A binder for this STAS domain-containing protein from Acidobacteriota faces a mixed chemical problem. The site combines a helical surface, where hydrophobic side chains lie among acidic and polar ones, with strand residues, so a partner must cover greasy groups without stranding the polar groups beside them.

Target sequence: MPTQITQIDDASGAHTILRIAGSLTLADAELLACICTELQAQRDVHITLDLSDLNFLDSDSAAVLARLKQQHGIALEGVHLLVQQVIDQAEQGQD

Starting nanobody (VHH): QVQLQESGGGLVQAGGSLRLSCAASGRIDSGLLTGWFRQAPGKEREFVAAVSVASGNTYYADSVKGRFTISRDNAKNTVFLQMNSLKPEDTAVYYCAGIEETPGGSTPTYEIYWGKGTQVTVSS

The two are predicted to dock like this:
Amino acid sequence: MPTQITQIDDASGAHTILRIAGSLTLADAELLACICTELQAQRDVHITLDLSDLNFLDSDSAAVLARLKQQHGIALEGVHLLVQQVIDQAEQGQD
Amino acid sequence: QVQLQESGGGLVQAGGSLRLSCAASGRIDSGLLTGWFRQAPGKEREFVAAVSVASGNTYYADSVKGRFTISRDNAKNTVFLQMNSLKPEDTAVYYCAGIEETPGGSTPTYEIYWGKGTQVTVSS
């Protein structure tokens, strides 16, 4: 159940997809946020988190993802309906 | 299989310093980040600091900025956390964590690996 991260860059280098699989705990989500920040600092890239293979997401981890979406312009894709509800609730708890 | 082993924990008086080490073994030639987290009893594990393998950029939690310094020795695949001006609230088990490439496969895939932890106790 460890979190796996697959990085896929497009040919132009302007767009990076991070496919997230397994279970995402709060600590894993915070480390993922550091990766996203590092990639943005190295290059002016658009980052998409592909969550279609994610098996588990708790409310604290969803808050981290909501922060990445709202404050860092990171797109979230592949979200299952129930996972989307957890993320939506976390977004309501943000400023 | 990547294995992370922490060392350097101990008991220290408030205002003192400690240096933690995280030694990595196994396949670590393509890691992305190595960092430190901490967990006090009955609390959630929280982020402390991280360093990028490629760029050397460092990241810190607000509660430790200016007091802690993370660094990496590429030759030994070792990451250090220098902790200065320690406070009783820094008391926790400190865990090393890293994102390391999973062997095999045509597309780069990484997993998050955790060490076993080392106790830091700061007395007042």

Residues are numbered sequentially along each chain, not by an antibody scheme. Nothing here is measured: structures and binding outcomes are all computed predictions. Each round edits the incumbent, the best design so far, and edits are carried forward only when they improve on it.

## Round 1: S52N

Q: What happens with S52N, in the binder's CDR2?

A: Predicted binding is sharply reduced. Ser52 lies against target Glu38 and hydrogen-bonds to it, whereas the Asn52 variant cannot be placed reliably on the target. Asparagine can also donate hydrogen bonds, so the likely problem is fitting a larger group beside the carboxylate.

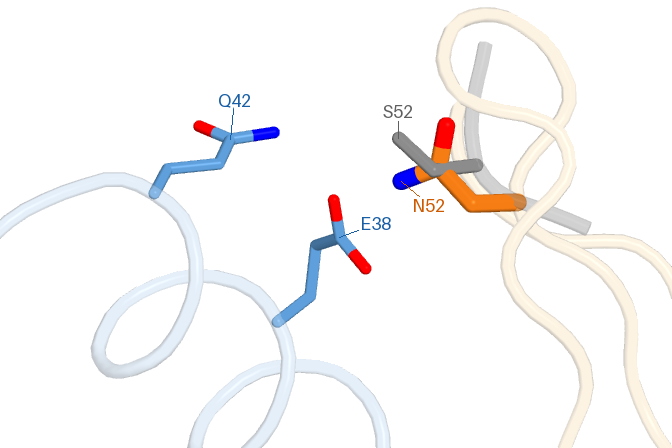
S52N near target Glu38 and Gln42, with the old side chain gray, the new one orange and target residues blue. Only one of the repeated predictions is pictured each time, with dashes for its possible hydrogen bonds; the text goes by what most predictions agree on, which may be fewer bonds.

## Round 2: L33R and S55I

Q: How do L33R in CDR1 and S55I in CDR2 fare together?

A: The pair underperforms badly in silico. Leu33 had covered target Cys34 and Ile35, and Ser55 had hydrogen-bonded to target Glu38; now no dependable complex emerges. A charge against hydrophobic residues or the loss of a hydroxyl could each be responsible.

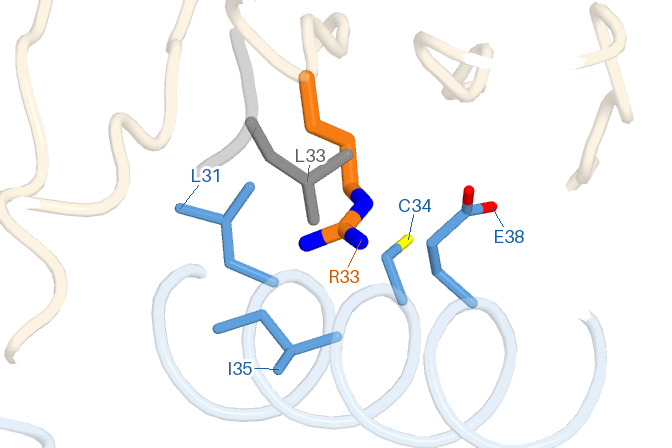
L33R with target Leu31, Cys34, Ile35 and Glu38.

## Round 3: L32F and S55T

Q: What follows from L32F in CDR1 with S55T in CDR2?

A: Predicted affinity is higher, and both edits enter the incumbent. Leu32 had no consistent contact, but Phe32 rests on target Ile35, Glu38 and Leu39. Thr55 keeps the hydrogen bond to target Glu38 and, with its extra methyl group, also meets Gln42. Several CDR3 contacts rearrange too, and this round alone cannot divide the credit.

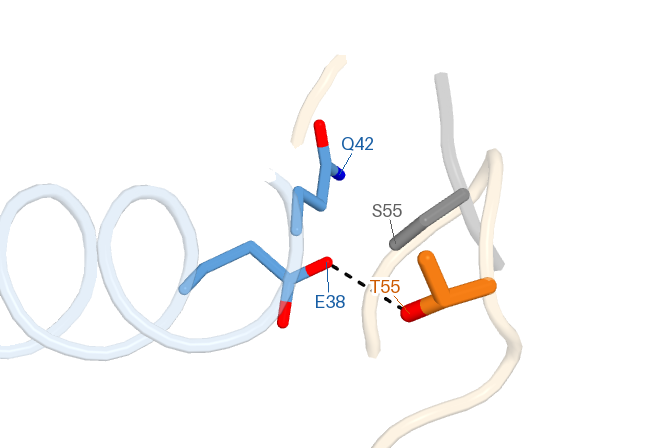
S55T with target Glu38 and Gln42.

## Round 4: A50G

Q: What does removing a CDR2 methyl group with A50G do?

A: It greatly lowers predicted affinity. Ala50 only grazes target Cys34, yet with glycine the binding arrangement becomes uncertain. So slight a contact does not explain the loss; glycine may loosen the binder's own structure.

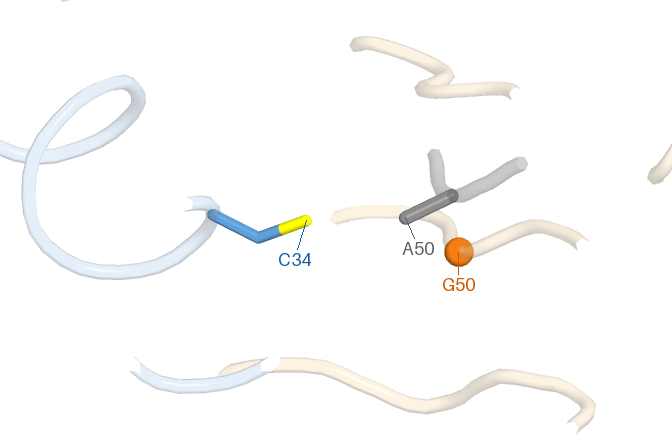
A50G with target Cys34.

## Round 5: P108L

Q: How does the design respond to P108L in CDR3?

A: Predicted binding is greatly improved, and Leu108 is carried forward. Like proline, it lies against target Gln7 and shares a backbone hydrogen bond with it. Neighbouring binder Thr107 gains contact with target Thr6 and Ile8, while binder Leu33 leaves target Ile35. Removing proline's ring may let the loop settle better along the strand.

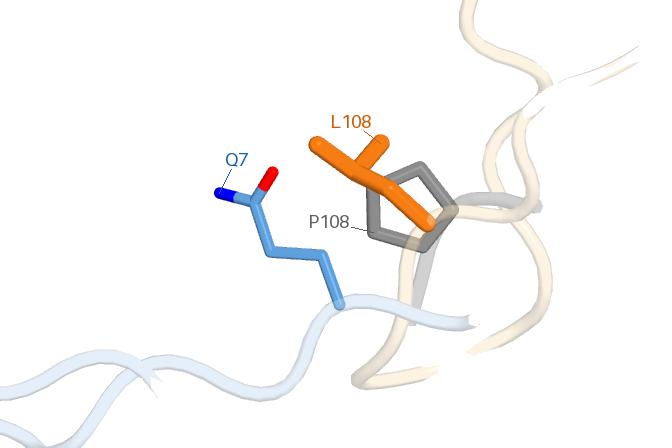
P108L with target Gln7.

## Round 6: S52L

Q: What comes of making a CDR2 position hydrophobic with S52L?

A: The variant falls far below the incumbent in silico. Leucine cannot replace serine's hydrogen bond to target Glu38, and no convincing bound structure is found. Together with S52N, this suggests a tight spot suited to a small hydroxyl-bearing residue.

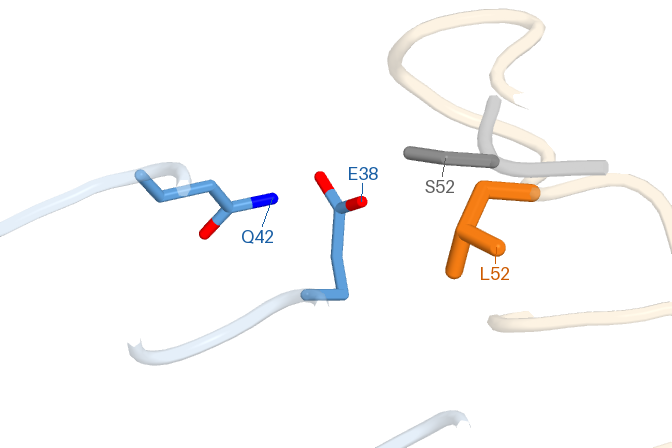
S52L with target Glu38 and Gln42.

## Round 7: A54Y and T109L

Q: What is the effect of A54Y in CDR2 plus T109L in CDR3?

A: Predicted binding is essentially unchanged, so neither is kept. Glancing contacts become fuller ones, Tyr54 with target Gln42 and Leu109 with target Gln4, but binder Thr55 loses its own contact with Gln42. Extra bulk against these flexible polar side chains may offer little.

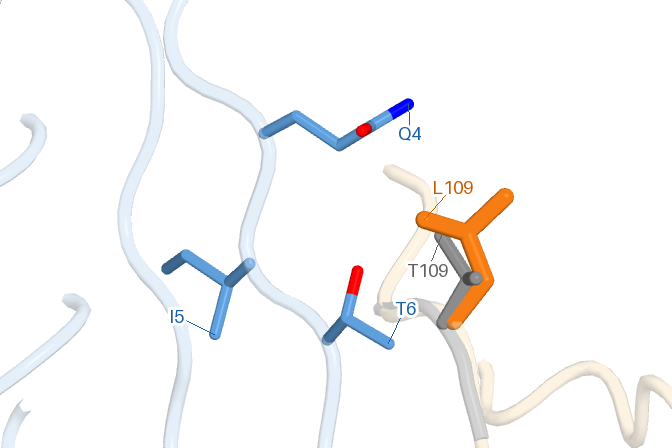
T109L with target Gln4, Ile5 and Thr6.

## Round 8: F32Y

Q: F32Y adds a hydroxyl in CDR1. What is the result?

A: Predicted affinity is much lower. Tyr32 still meets target Ile35 and Glu38 but loses Leu39, and binder Thr107 loses target Ile8. The hydroxyl probably suits this hydrophobic patch poorly, and new contacts from binder Leu33 and Ile99 to target Ile35 do not compensate.

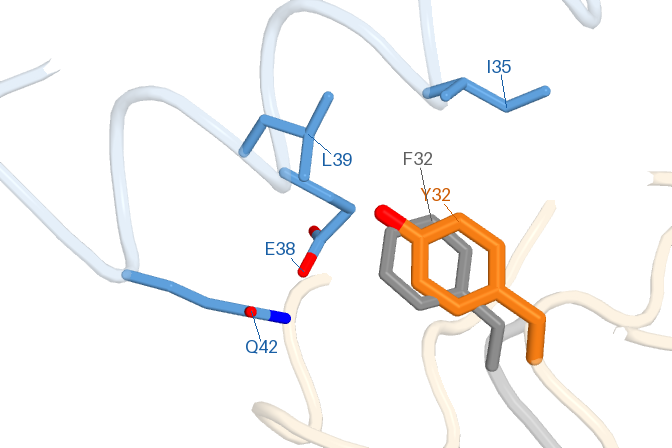
F32Y with target Ile35, Glu38, Leu39 and Gln42.

## Round 9: I99F

Q: How does I99F, near the start of CDR3, perform?

A: It underperforms heavily in silico. Phe99 retains isoleucine's contact with target Leu31 and adds Ile35, and other packing appears elsewhere, so the contacts do not account for the result. The rigid ring might crowd its neighbours.

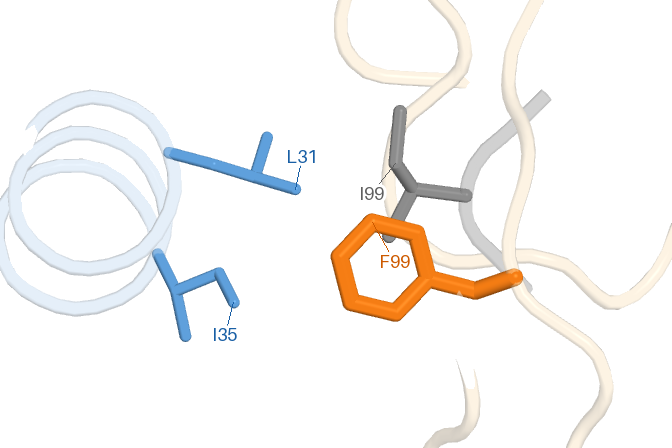
I99F with target Leu31 and Ile35.

## Round 10: F32L

Q: What if F32L restores the starting residue in CDR1?

A: Predicted binding is strongly reduced. Leucine now touches target Ile35 and Glu38 but misses Leu39, which phenylalanine reaches. Because binder Thr55 stays in place, this reversal isolates a contribution from Phe32, plausibly its longer, broader surface.

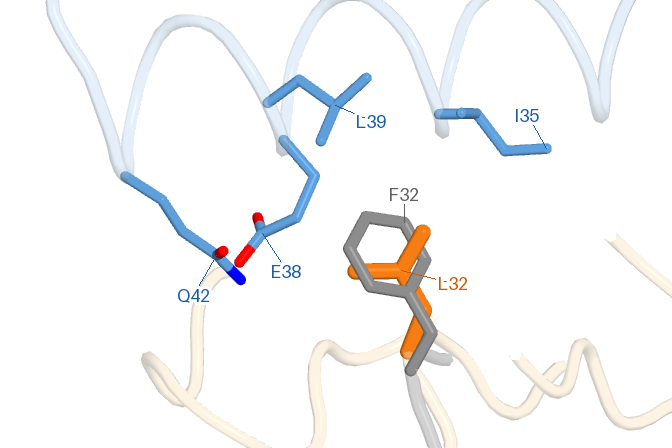
F32L with target Ile35, Glu38, Leu39 and Gln42.

## Round 11: F32R

Q: What does a positive charge in CDR1, from F32R, bring?

A: A steep drop in predicted affinity. Arg32 gives up the packing against target Ile35, Glu38 and Leu39 and merely brushes Gln42. No salt bridge to Glu38 appears, so a nearby acid is no guarantee that arginine will pair with it.

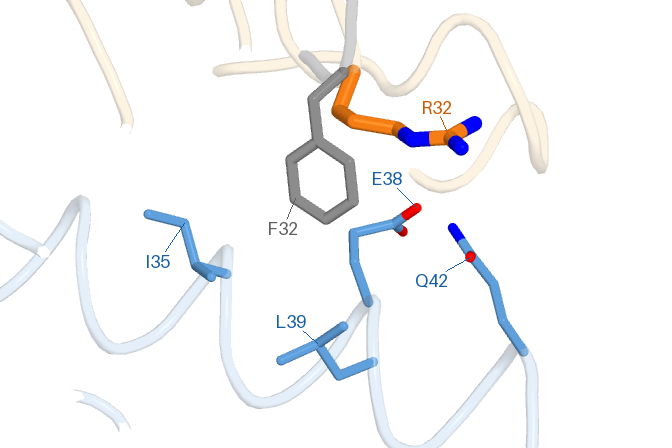
F32R with target Ile35, Glu38, Leu39 and Gln42.

## Round 12: E101R

Q: What does reversing a CDR3 charge with E101R bring?

A: The variant outperforms the incumbent in silico and replaces it. Glu101 scarcely reached target Gln7, whereas Arg101 hydrogen-bonds to it. Arginine's reach and donor groups likely help, and its charge may also suit this acidic target.

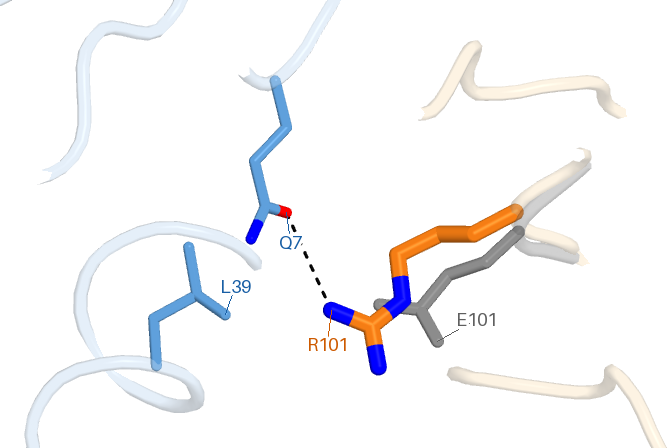
E101R with target Gln7 and Leu39.

## Round 13: I112L

Q: Does moving a side-chain branch with I112L, in CDR3, matter?

A: Predicted affinity is about the same, and Ile112 stays. Both isomers sit against target Leu31, which suggests that either aliphatic shape can cover this spot.

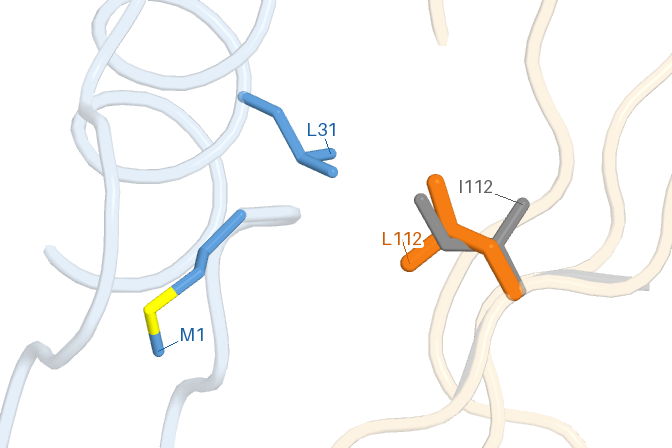
I112L with target Met1 and Leu31.

## Round 14: Y110E

Q: How does Y110E, an acid in place of a CDR3 ring, fare?

A: Predicted binding is severely reduced. Glu110 keeps the backbone hydrogen bond to target Ile5 but loses tyrosine's packing against Ile5, Gln7 and Ile35 and its hydrogen bond to Gln7. A carboxylate is presumably a poor substitute for a ring spanning hydrophobic residues of strand and helix.

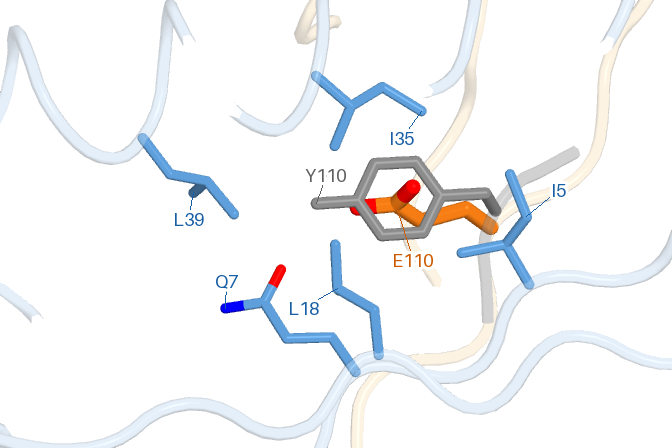
Y110E with target Ile5, Gln7, Leu18, Ile35 and Leu39.

## Round 15: Y110F

Q: What happens when Y110F removes the hydroxyl at that position?

A: The two designs are about level in silico, so Tyr110 remains. Phe110 loses the contacts with target Gln7 but preserves the backbone bond to Ile5 and the packing against Ile5 and Ile35. The ring therefore seems to matter more than its hydroxyl.

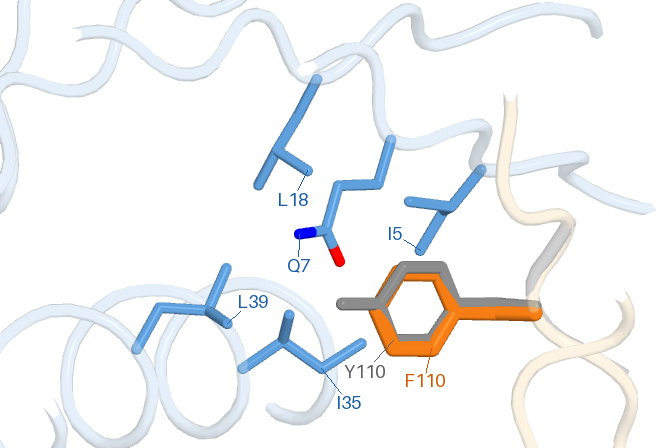
Y110F with target Ile5, Gln7, Leu18, Ile35 and Leu39.

## Round 16: F32N

Q: F32N puts a small amide in CDR1. How does it compare?

A: Its predicted affinity is far lower. Asn32 makes no lasting contact where phenylalanine covered target Ile35, Glu38 and Leu39. It is probably too short and polar, and binder Leu33 picking up target Cys34 and Ile35 does not make up for it.

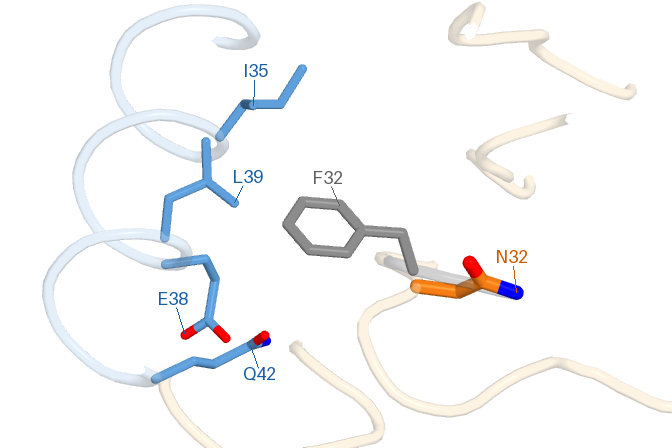
F32N with target Ile35, Glu38, Leu39 and Gln42.

## Round 17: N57D and L108S

Q: What do N57D in CDR2 and L108S in CDR3 do together?

A: Predicted binding is reduced. Asn57 had hydrogen-bonded to target Glu38, whereas Asp57 sets a like charge beside it. Ser108 keeps the backbone bond to target Gln7 but loses the packing, and binder Arg101 loses its hydrogen bond there too. Repulsion and a looser loop are both plausible, and cannot be separated here.

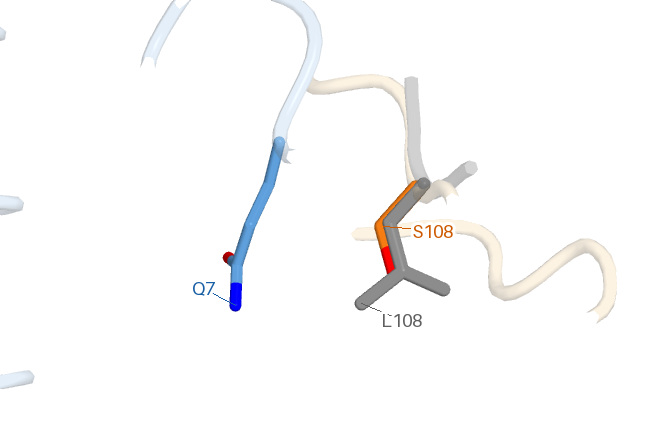
L108S with target Gln7.

## Round 18: Y110S

Q: What about Y110S, which offers CDR3 a hydroxyl on a short side chain?

A: It underperforms by a wide margin in silico. Ser110 only skims target Ile5, losing the backbone bond to it and the contacts with Gln7 and Ile35. With the glutamate and phenylalanine variants, this points to the ring as the important feature.

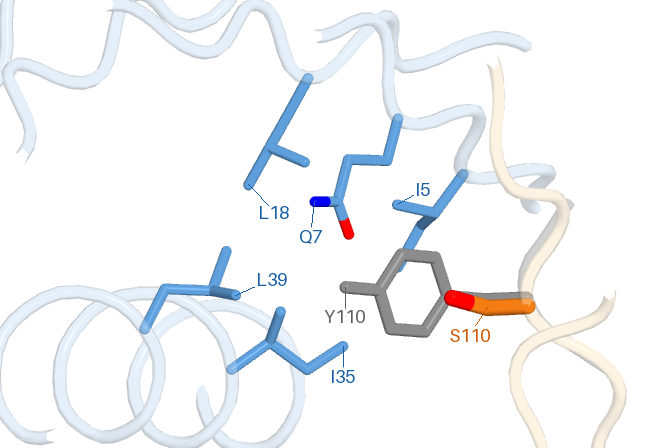
Y110S with target Ile5, Gln7, Leu18, Ile35 and Leu39.

## What the predictions favor

The best design carries L32F, S55T, E101R and P108L. Its interface is modelled with confidence, and it far outperforms the starting nanobody in silico.

Final sequence: QVQLQESGGGLVQAGGSLRLSCAASGRIDSGFLTGWFRQAPGKEREFVAAVSVATGNTYYADSVKGRFTISRDNAKNTVFLQMNSLKPEDTAVYYCAGIERTPGGSTLTYEIYWGKGTQVTVSS

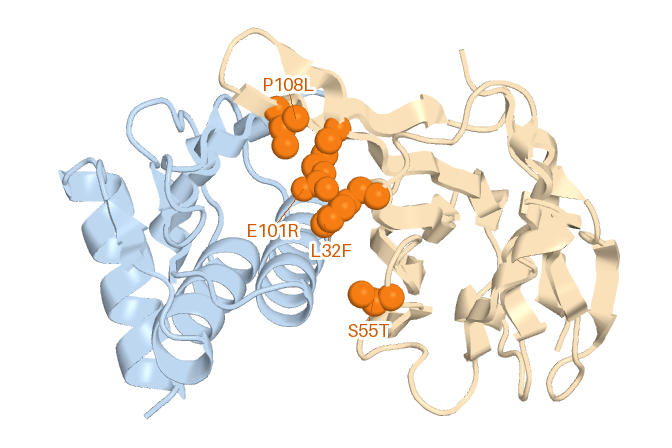
The final complex, with the target pale blue, the binder pale orange and side chains that differ from the start as orange spheres.

On the helix, the predictions favor hydrophobic cover beside a polar cluster. Binder Phe32 spans target Ile35, Glu38 and Leu39, and outperforms tyrosine, leucine, arginine and asparagine there. Target Glu38 takes hydrogen bonds from the neutral binder residues Ser52, Thr55, Asn57 and Tyr59. The binder's aliphatic Ile99 and Ile112 cover target Leu31, with leucine also accepted at 112. Framework Phe37 and Phe47 lie on the helix too, though no edit tests them or Tyr59.

Along the strand, the predictions favor backbone pairing from binder positions 108 and 110 to target Gln7 and Ile5. They prefer leucine to proline at 108, arginine to glutamate at 101, and an aromatic ring at 110 that bridges target Ile5 and Ile35.

In the binder, they argue against larger residues at 52, glycine at 50, phenylalanine at 99 and losing the ring at 32 or 110. Less certainly, since these edits come in pairs, they also disfavor a charge at 33, losing the hydroxyl at 55, serine at 108 and an acid at 57 beside target Glu38.